# Design review: a nanobody against an Enterococcus YokE-like PH domain

The nanobody covers a loop-rich surface on a YokE-like PH domain-containing protein from Enterococcus. One loop offers serines, an aspartate and an isoleucine, another presents adjacent phenylalanines, and neighboring strands add hydrophobic and charged side chains.

Target sequence: MLITKKWMDRLTGPYRSSGMFRCLAESQSLDSISSKVILLIDETKVTILFLNFFQTKVIDHLTYERTVIEEEQVALGGGLSVVWRFSAGRKHWRFRIMKKIIPLGDEQREFLMQLE

Starting nanobody: EVQLVESGGGVVQPGGSLRLSCAASGFSFSRSLNYWYRQAAGIERELIASIFINGYTEYVDSVKGRFTISRDNSENTMYLQMNSLRAEDTGLYYCAAKRNTWFGATNYWGQGTLVTVSS

The two are predicted to dock like this:
């Protein structure tokens, strides 16, 4: 399996919205269906796409209105990554996001620029 | 105190069946990502089956249709049903679990159970 812009387009296609940003991340959340996820954000929503082990399919997804996100924190995760944490409803989410994934071009960086 | 203990390995003829079990203690399989790996002599350990928290299952092509991963949450036990066994299925079979923590993921491994498929 190759992580590329084409791969990203294929997996995110059913979930695209205008003005959307996206990234590949590792979920470190206790309630996460899978360890690898694609995160999508736009002006109003955060969507979590849960990937299978081989990263060839989305096996489930969750979407939150950004207005229900609480306790949001963005911190350095070891120099090459950022840790994004937040609560939504009664769940705590923790994602590790690499700042650069070369075959994805600027996807990771553009996503991270949208986090406060 | 996390332990994974495999059982059910043995010697079987080609075409035969075995059921492997993996009993977990110190954490719940229902809230972890769970896997079976195998290792043949001279080869790197390979993933062969996964079961996700939502129940989605996934297999490598070489075992698809012959092996079935399942989980009994009330017994905190994972299983691998192996049917139509072939000589190339011989190897050491490991169960594994990935459990998320606040600082990342921790992977746990069992000791392995040997499966020998021979005439």
């Amino acid at each position: 399996m190759l992580i590329t812009k084409k791969w990203m387009d294929r997996l995110t296609g059913p979930y695209r919205s205008s003005g959307m940003f996206r990234c590949l991340a590792e979920s470190q959340s206790l309630d996460s269906i899978s360890s690898k996820v694609i995160l999508l954000i736009d002006e109003t929503k955060v969507t979590i796409l849960f990937l299978n082990f081989f990263q060839t399919k989305v096996i489930d997804h969750l979407t939150y209105e950004r207005t229900v996100i609480e306790e949001e924190q963005v911190a350095l995760g070891g120099g090459l990554s950022v840790v994004w944490r937040f609560s939504a409803g009664r769940k705590h989410w923790r994602f590790r996001i690499m700042k650069k994934i070369i075959p994805l071009g600027d996807e990771q960086r553009e996503f991270l620029m949208q986090l406060e | 105190e996390v332990q994974l203990v495999e059982s059910g390995g043995g010697v079987v003829q080609p075409g035969g069946s075995l059921r492997l079990s993996c009993a977990a203690s110190g954490f719940s399989f229902s809230r972890s990502l769970n896997y079976w790996y195998r290792q043949a002599a001279g080869i790197e350990r390979e993933l062969i089956a996964s079961i996700f928290i939502n129940g989605y299952t996934e297999y490598v092509d070489s075992v698809k249709g012959r092996f079935t991963i399942s989980r009994d949450n009330s017994e905190n036990t994972m299983y691998l049903q192996m049917n139509s066994l072939r000589a190339e299925d011989t190897g050491l079979y490991y169960c594994a679990a990935k459990r998320n923590t606040w600082f990342g993921a921790t992977n746990y491994w069992g000791q392995g159970t040997l499966v020998t498929v021979s005439s």

Numbering is sequential along each chain and follows no antibody scheme. Every structure and outcome here is computed from a predicted complex, with nothing measured at the bench. Each variant is built on, and compared with, the incumbent, meaning the best design so far.

## Hydrophobic contacts along the target loops

The first variant has tyrosine in place of Phe52, a CDR2 residue that lies against target Ser34, Asn52, Phe53 and Ile59. The calculation strongly disfavors it. No reliable pose emerges, but a plausible reading is that the site lacks room or a partner for the added hydroxyl.

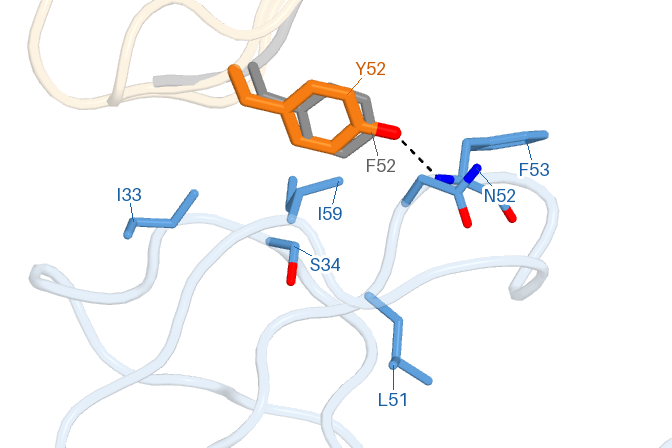
Tyrosine (orange) in place of binder Phe52 (gray), with target residues in blue, including Ser34, Asn52, Phe53 and Ile59. Dashes in these pictures mark polar contacts in a single prediction; only those that persist from model to model count as bonds in the text.

Next comes isoleucine in place of Leu33, which reaches from CDR1 to target Ser34 and Ser35. This variant is favored and becomes the incumbent. Isoleucine meets the same serines, so the contacts do not explain the gain; its different branching may simply fit better.

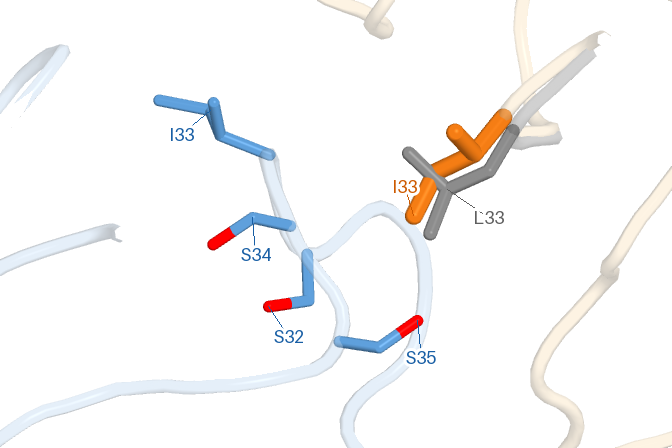
Isoleucine in place of binder Leu33, beside target Ser32, Ile33, Ser34 and Ser35.

Leucine in place of Ile53 alters a CDR2 side chain that rests on target Asp31. The calculation favors the mutation, and it is carried forward. Leucine also reaches target Ser32 and Ile33, and this broader coverage probably outweighs the loss of a salt bridge between binder Lys98 and target Glu26.

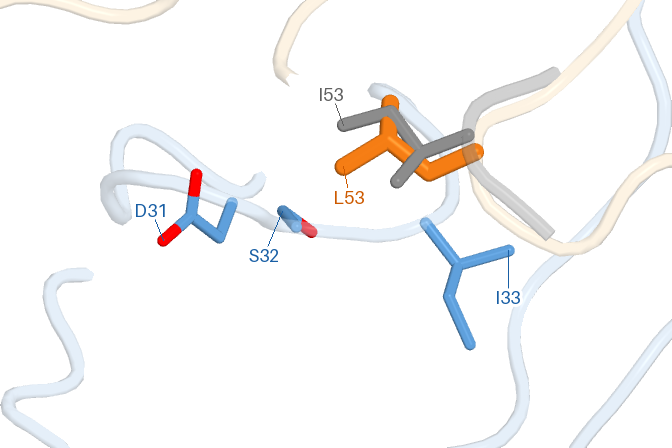
Leucine in place of binder Ile53, beside target Asp31, Ser32 and Ile33.

## CDR2 and the surface around target Ile59

One variant combines leucine in place of Asn54 with threonine in place of Ala105. The asparagine contacts target Ile33 and hydrogen bonds to the backbone of target Ile59, while the CDR3 alanine only grazes target Glu26. The pair is strongly disfavored, and the nanobody cannot be placed with confidence. Leucine's side chain cannot hydrogen bond, a possible cause, although the mutations are not separated here.

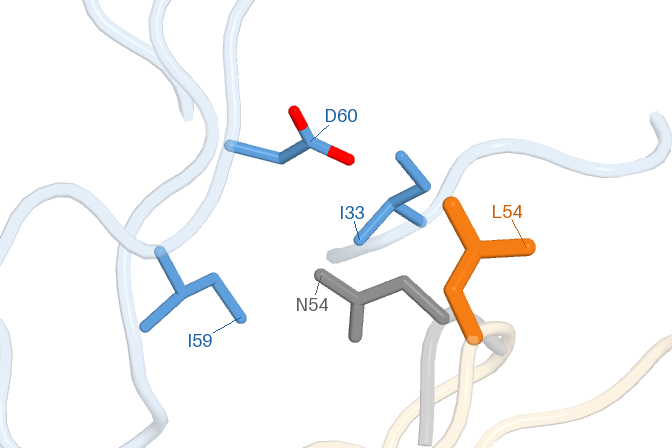
Leucine in place of binder Asn54, laid onto the earlier design's pose near target Ile33, Ile59 and Asp60.

Serine in place of Asn54 changes the same contact with target Ile33 and Ile59, this time alone. The calculation disfavors it by a wide margin and finds no dependable pose. Polarity alone appears insufficient, perhaps because the bond to the target backbone needs the reach and geometry of asparagine's amide.

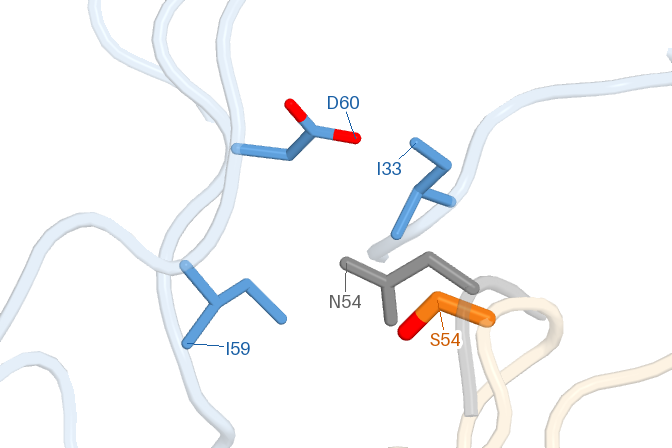
Serine in place of binder Asn54, near target Ile33, Ile59 and Asp60.

Methionine in place of Tyr56 puts a flexible chain where a ring lies against target Ile59. This variant is strongly disfavored. Its binding mode is uncertain, so it is only an inference that tyrosine's flat, rigid shape suits the spot.

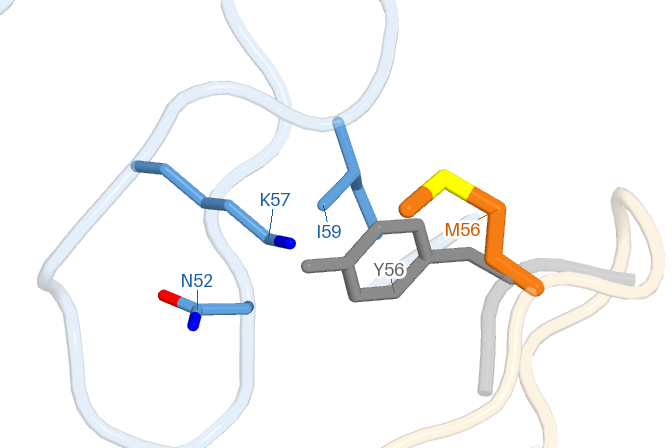
Methionine in place of binder Tyr56, near target Asn52, Lys57 and Ile59.

Another variant carries valine in place of binder Ile33, which contacts target Ser34 and Ser35, and tryptophan in place of Tyr56, the partner of target Ile59. The calculation heavily disfavors the combination. Tryptophan spreads over target Asn52, Lys57 and Ile59, whereas valine only brushes target Ile33 and Ser34. Looser packing by valine, awkward bulk from tryptophan, or both could be responsible.

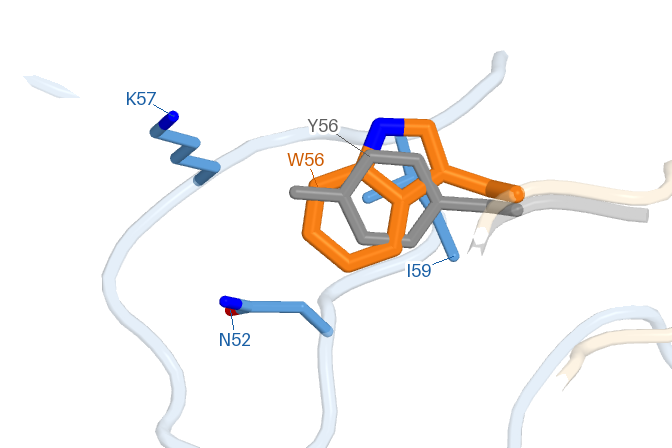
Tryptophan in place of binder Tyr56, near target Asn52, Lys57 and Ile59.

Proline in place of Phe52 exchanges the ring that sits among target Ser34, Asn52, Phe53 and Ile59. It is strongly disfavored, with no trustworthy pose. Proline probably leaves much of that space empty, and its constrained backbone may also distort CDR2.

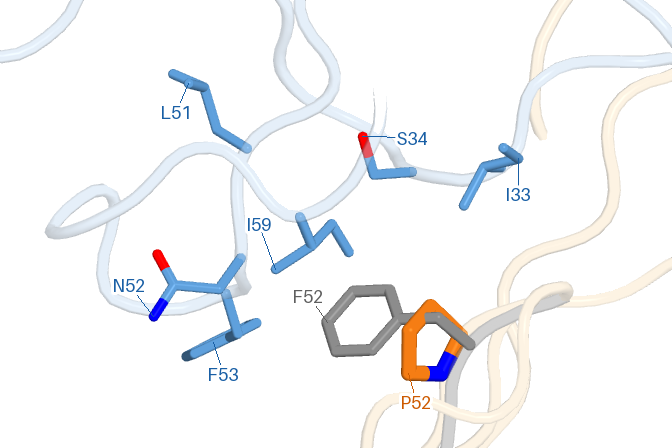
Proline in place of binder Phe52, with target residues including Ser34, Asn52, Phe53 and Ile59.

## The serine-rich loop and the strands facing CDR3

Arginine in place of Trp102 changes a CDR3 residue that lightly touches target Arg85 and Arg94 in the incumbent. The calculation is essentially indifferent, and tryptophan stays. The new arginine skims target Arg94, and binder Ile33 gains contact with target Ile33. Tolerance of a positive charge near target arginines suggests that this position is only loosely engaged.

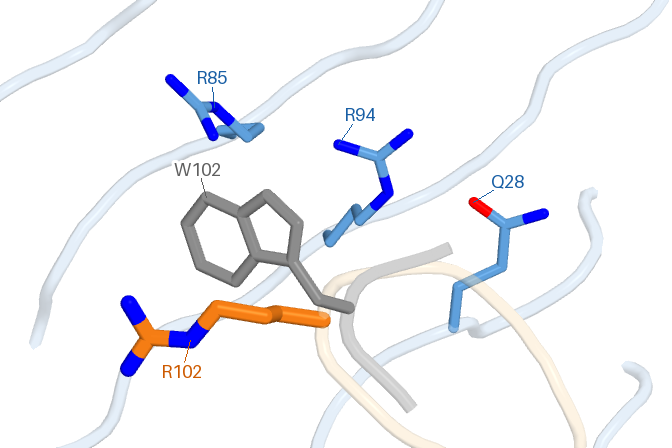
Arginine in place of binder Trp102, near target Gln28, Arg85 and Arg94.

Leucine in place of Arg31 comes together with threonine in place of Ser50. The arginine forms a salt bridge with target Asp31, and the serine just reaches target Phe53. This variant is strongly disfavored. Leucine merely grazes target Leu30, threonine remains marginal against target Phe53, and binder Leu47 loses contact with target Phe54. The missing charge pair is a likely contributor, though neither mutation is tested alone.

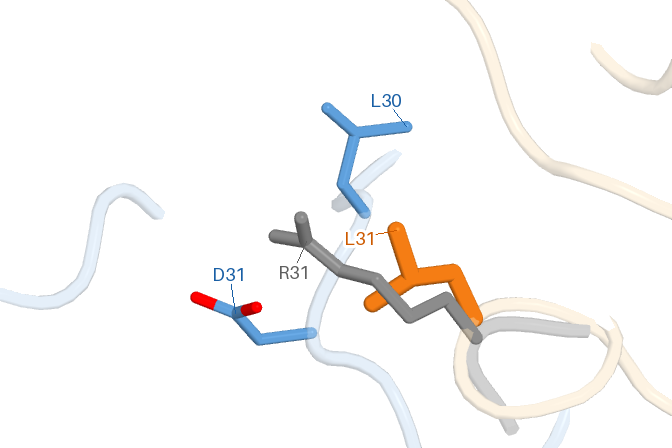
Leucine in place of binder Arg31, near target Leu30 and Asp31.

Serine in place of Asn100 shortens a CDR3 residue that hydrogen bonds to the backbone of target Ser27 and Ser29 and lies against target Gln28 and Ser29. The calculation disfavors it. Serine keeps only the Gln28 contact, and binder Leu53 parts from target Ser32. The shorter side chain probably cannot span the distance to the target backbone.

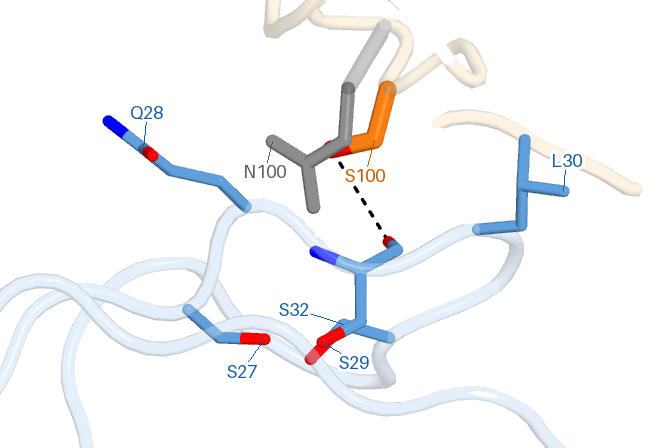
Serine in place of binder Asn100, with target residues including Ser27, Gln28 and Ser29.

The next variant has tyrosine in place of binder Ile33, the partner of target Ser34 and Ser35, and alanine in place of Asn100, which bonds to the backbone of target Ser27 and Ser29. It is disfavored by a large margin. Tyrosine lies along target Ser32 through Ser35 and hydrogen bonds to the backbone of Ser32 and Ser34. Alanine, however, makes only glancing contacts, and binder Leu53 loses target Ser32 and Ile33. The ring may crowd its neighbors, or its new bonds may fail to repay those lost with asparagine.

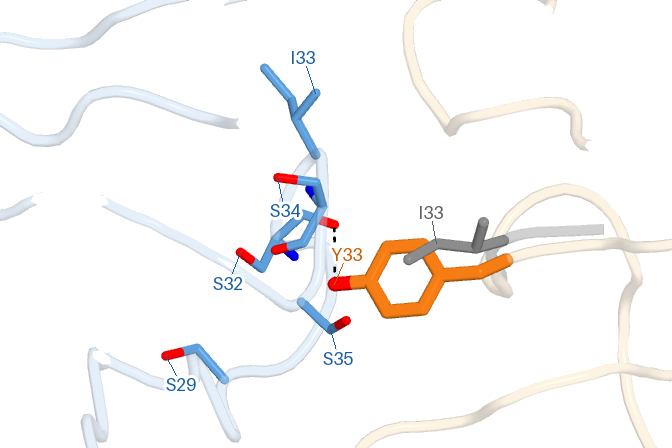
Tyrosine in place of binder Ile33, near target Ser29, Ser32, Ile33, Ser34 and Ser35.

Threonine in place of Leu53 puts a smaller, polar residue where leucine covers target Asp31, Ser32 and Ile33. This mutation is disfavored. Threonine only brushes that stretch, although binder Lys98 regains its salt bridge with target Glu26 and binder Trp102 meets target Leu30. As with isoleucine, coverage of the loop seems to count for more than that bridge.

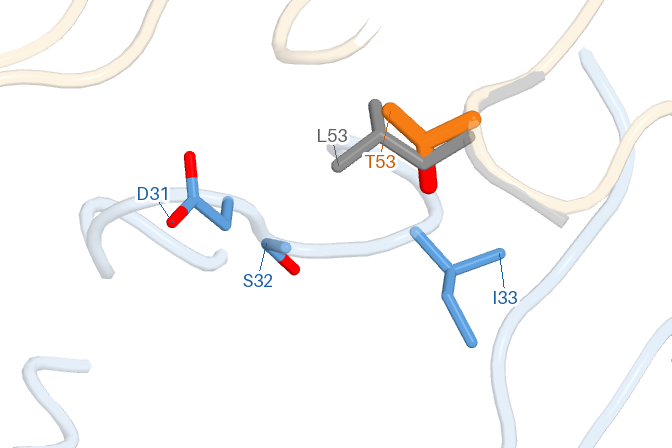
Threonine in place of binder Leu53, beside target Asp31, Ser32 and Ile33.

Proline in place of Trp102 revisits the light contact with target Arg85 and Arg94. The result is about level with the incumbent, which is retained. Proline makes no consistent contact with the target, supporting the view that this side chain contributes little.

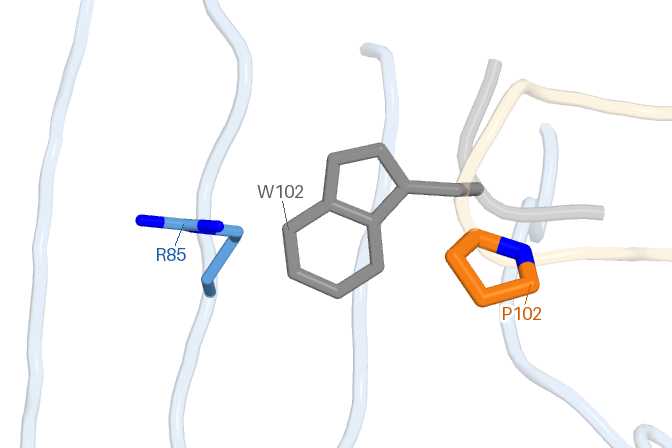
Proline in place of binder Trp102, near target Arg85.

## The center of the interface and its surroundings

Glutamine in place of Phe52 brings an amide to the position contacting target Ser34, Asn52, Phe53 and Ile59. The calculation strongly disfavors it and yields no convincing pose. Together with tyrosine and proline, this suggests that the site selects for both the shape and the nonpolar character of phenylalanine.

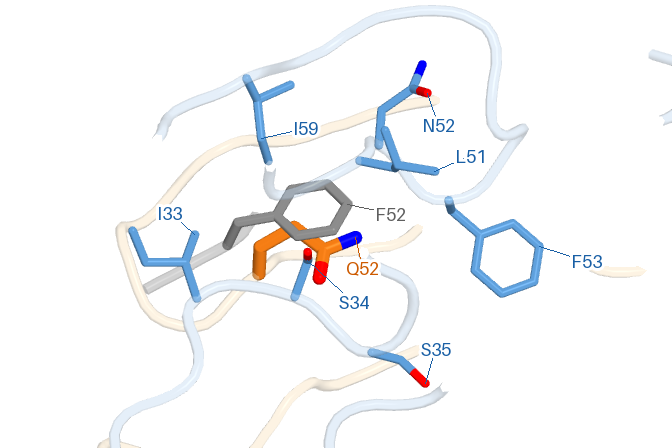
Glutamine in place of binder Phe52, with target residues including Ser34, Asn52, Phe53 and Ile59.

Alanine in place of binder Ser32 is paired with serine in place of Asn107; neither original residue contacts the target consistently. The calculation favors this variant, which becomes the incumbent. The new residues also lack steady contacts, and binder Leu53 loses target Ile33, so the contacts leave the gain unexplained. Either mutation might act indirectly through the shape of CDR1 or CDR3.

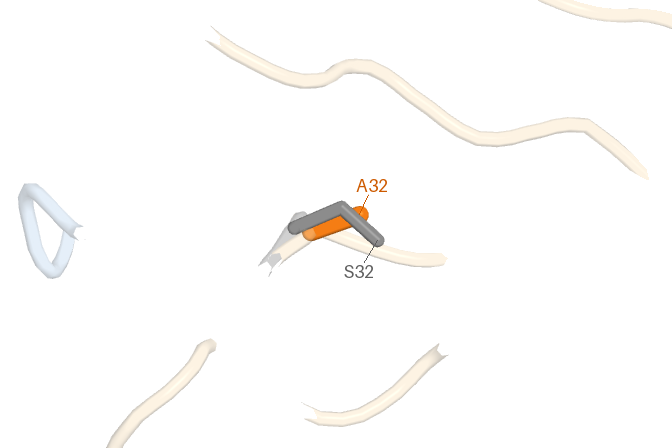
Alanine in place of binder Ser32, with no target residue close enough to be drawn.

## The whole interface

The best design carries alanine in place of Ser32, isoleucine in place of Leu33, leucine in place of Ile53 and serine in place of Asn107. It is strongly favored over the starting nanobody, and its interface is predicted with confidence.

Final nanobody: EVQLVESGGGVVQPGGSLRLSCAASGFSFSRAINYWYRQAAGIERELIASIFLNGYTEYVDSVKGRFTISRDNSENTMYLQMNSLRAEDTGLYYCAAKRNTWFGATSYWGQGTLVTVSS

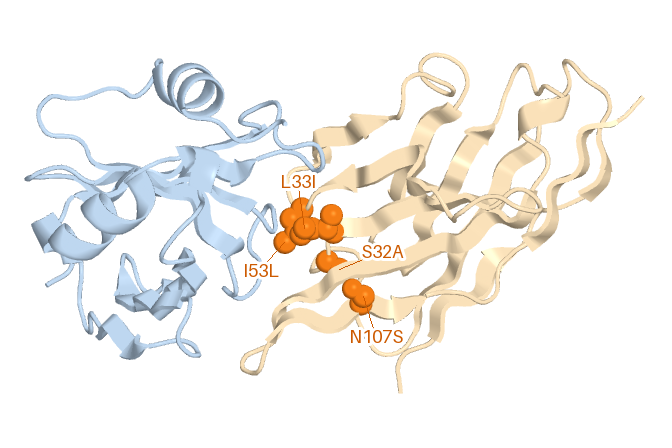
The final complex, with the target pale blue, the binder pale orange and side chains that differ from the start as orange spheres.

The predictions favor a binder that keeps Phe52 between the target loops, Tyr56 against target Ile59, and the amides of Asn54 and Asn100 within reach of the target backbone. Along the serine-rich loop, they prefer isoleucine at binder position 33 and leucine at 53. Binder Arg31 is probably worth keeping opposite target Asp31, though the evidence comes from a paired mutation. Binder Tyr35, Leu47, Glu58 and Val60 cover the target loop bearing Phe53 and Phe54, but none is varied.

Binder position 102 tolerates very different residues, and the salt bridge to target Glu26 appears dispensable. The changes to avoid, by these predictions, are adding polarity or removing the aromatic ring at binder position 52, shortening Asn54 or Asn100, trading Tyr56 for a flexible chain, and putting a small polar residue at position 53. Above all, the modelled target favors closely fitted nonpolar side chains, flanked by hydrogen bonds to its exposed backbone.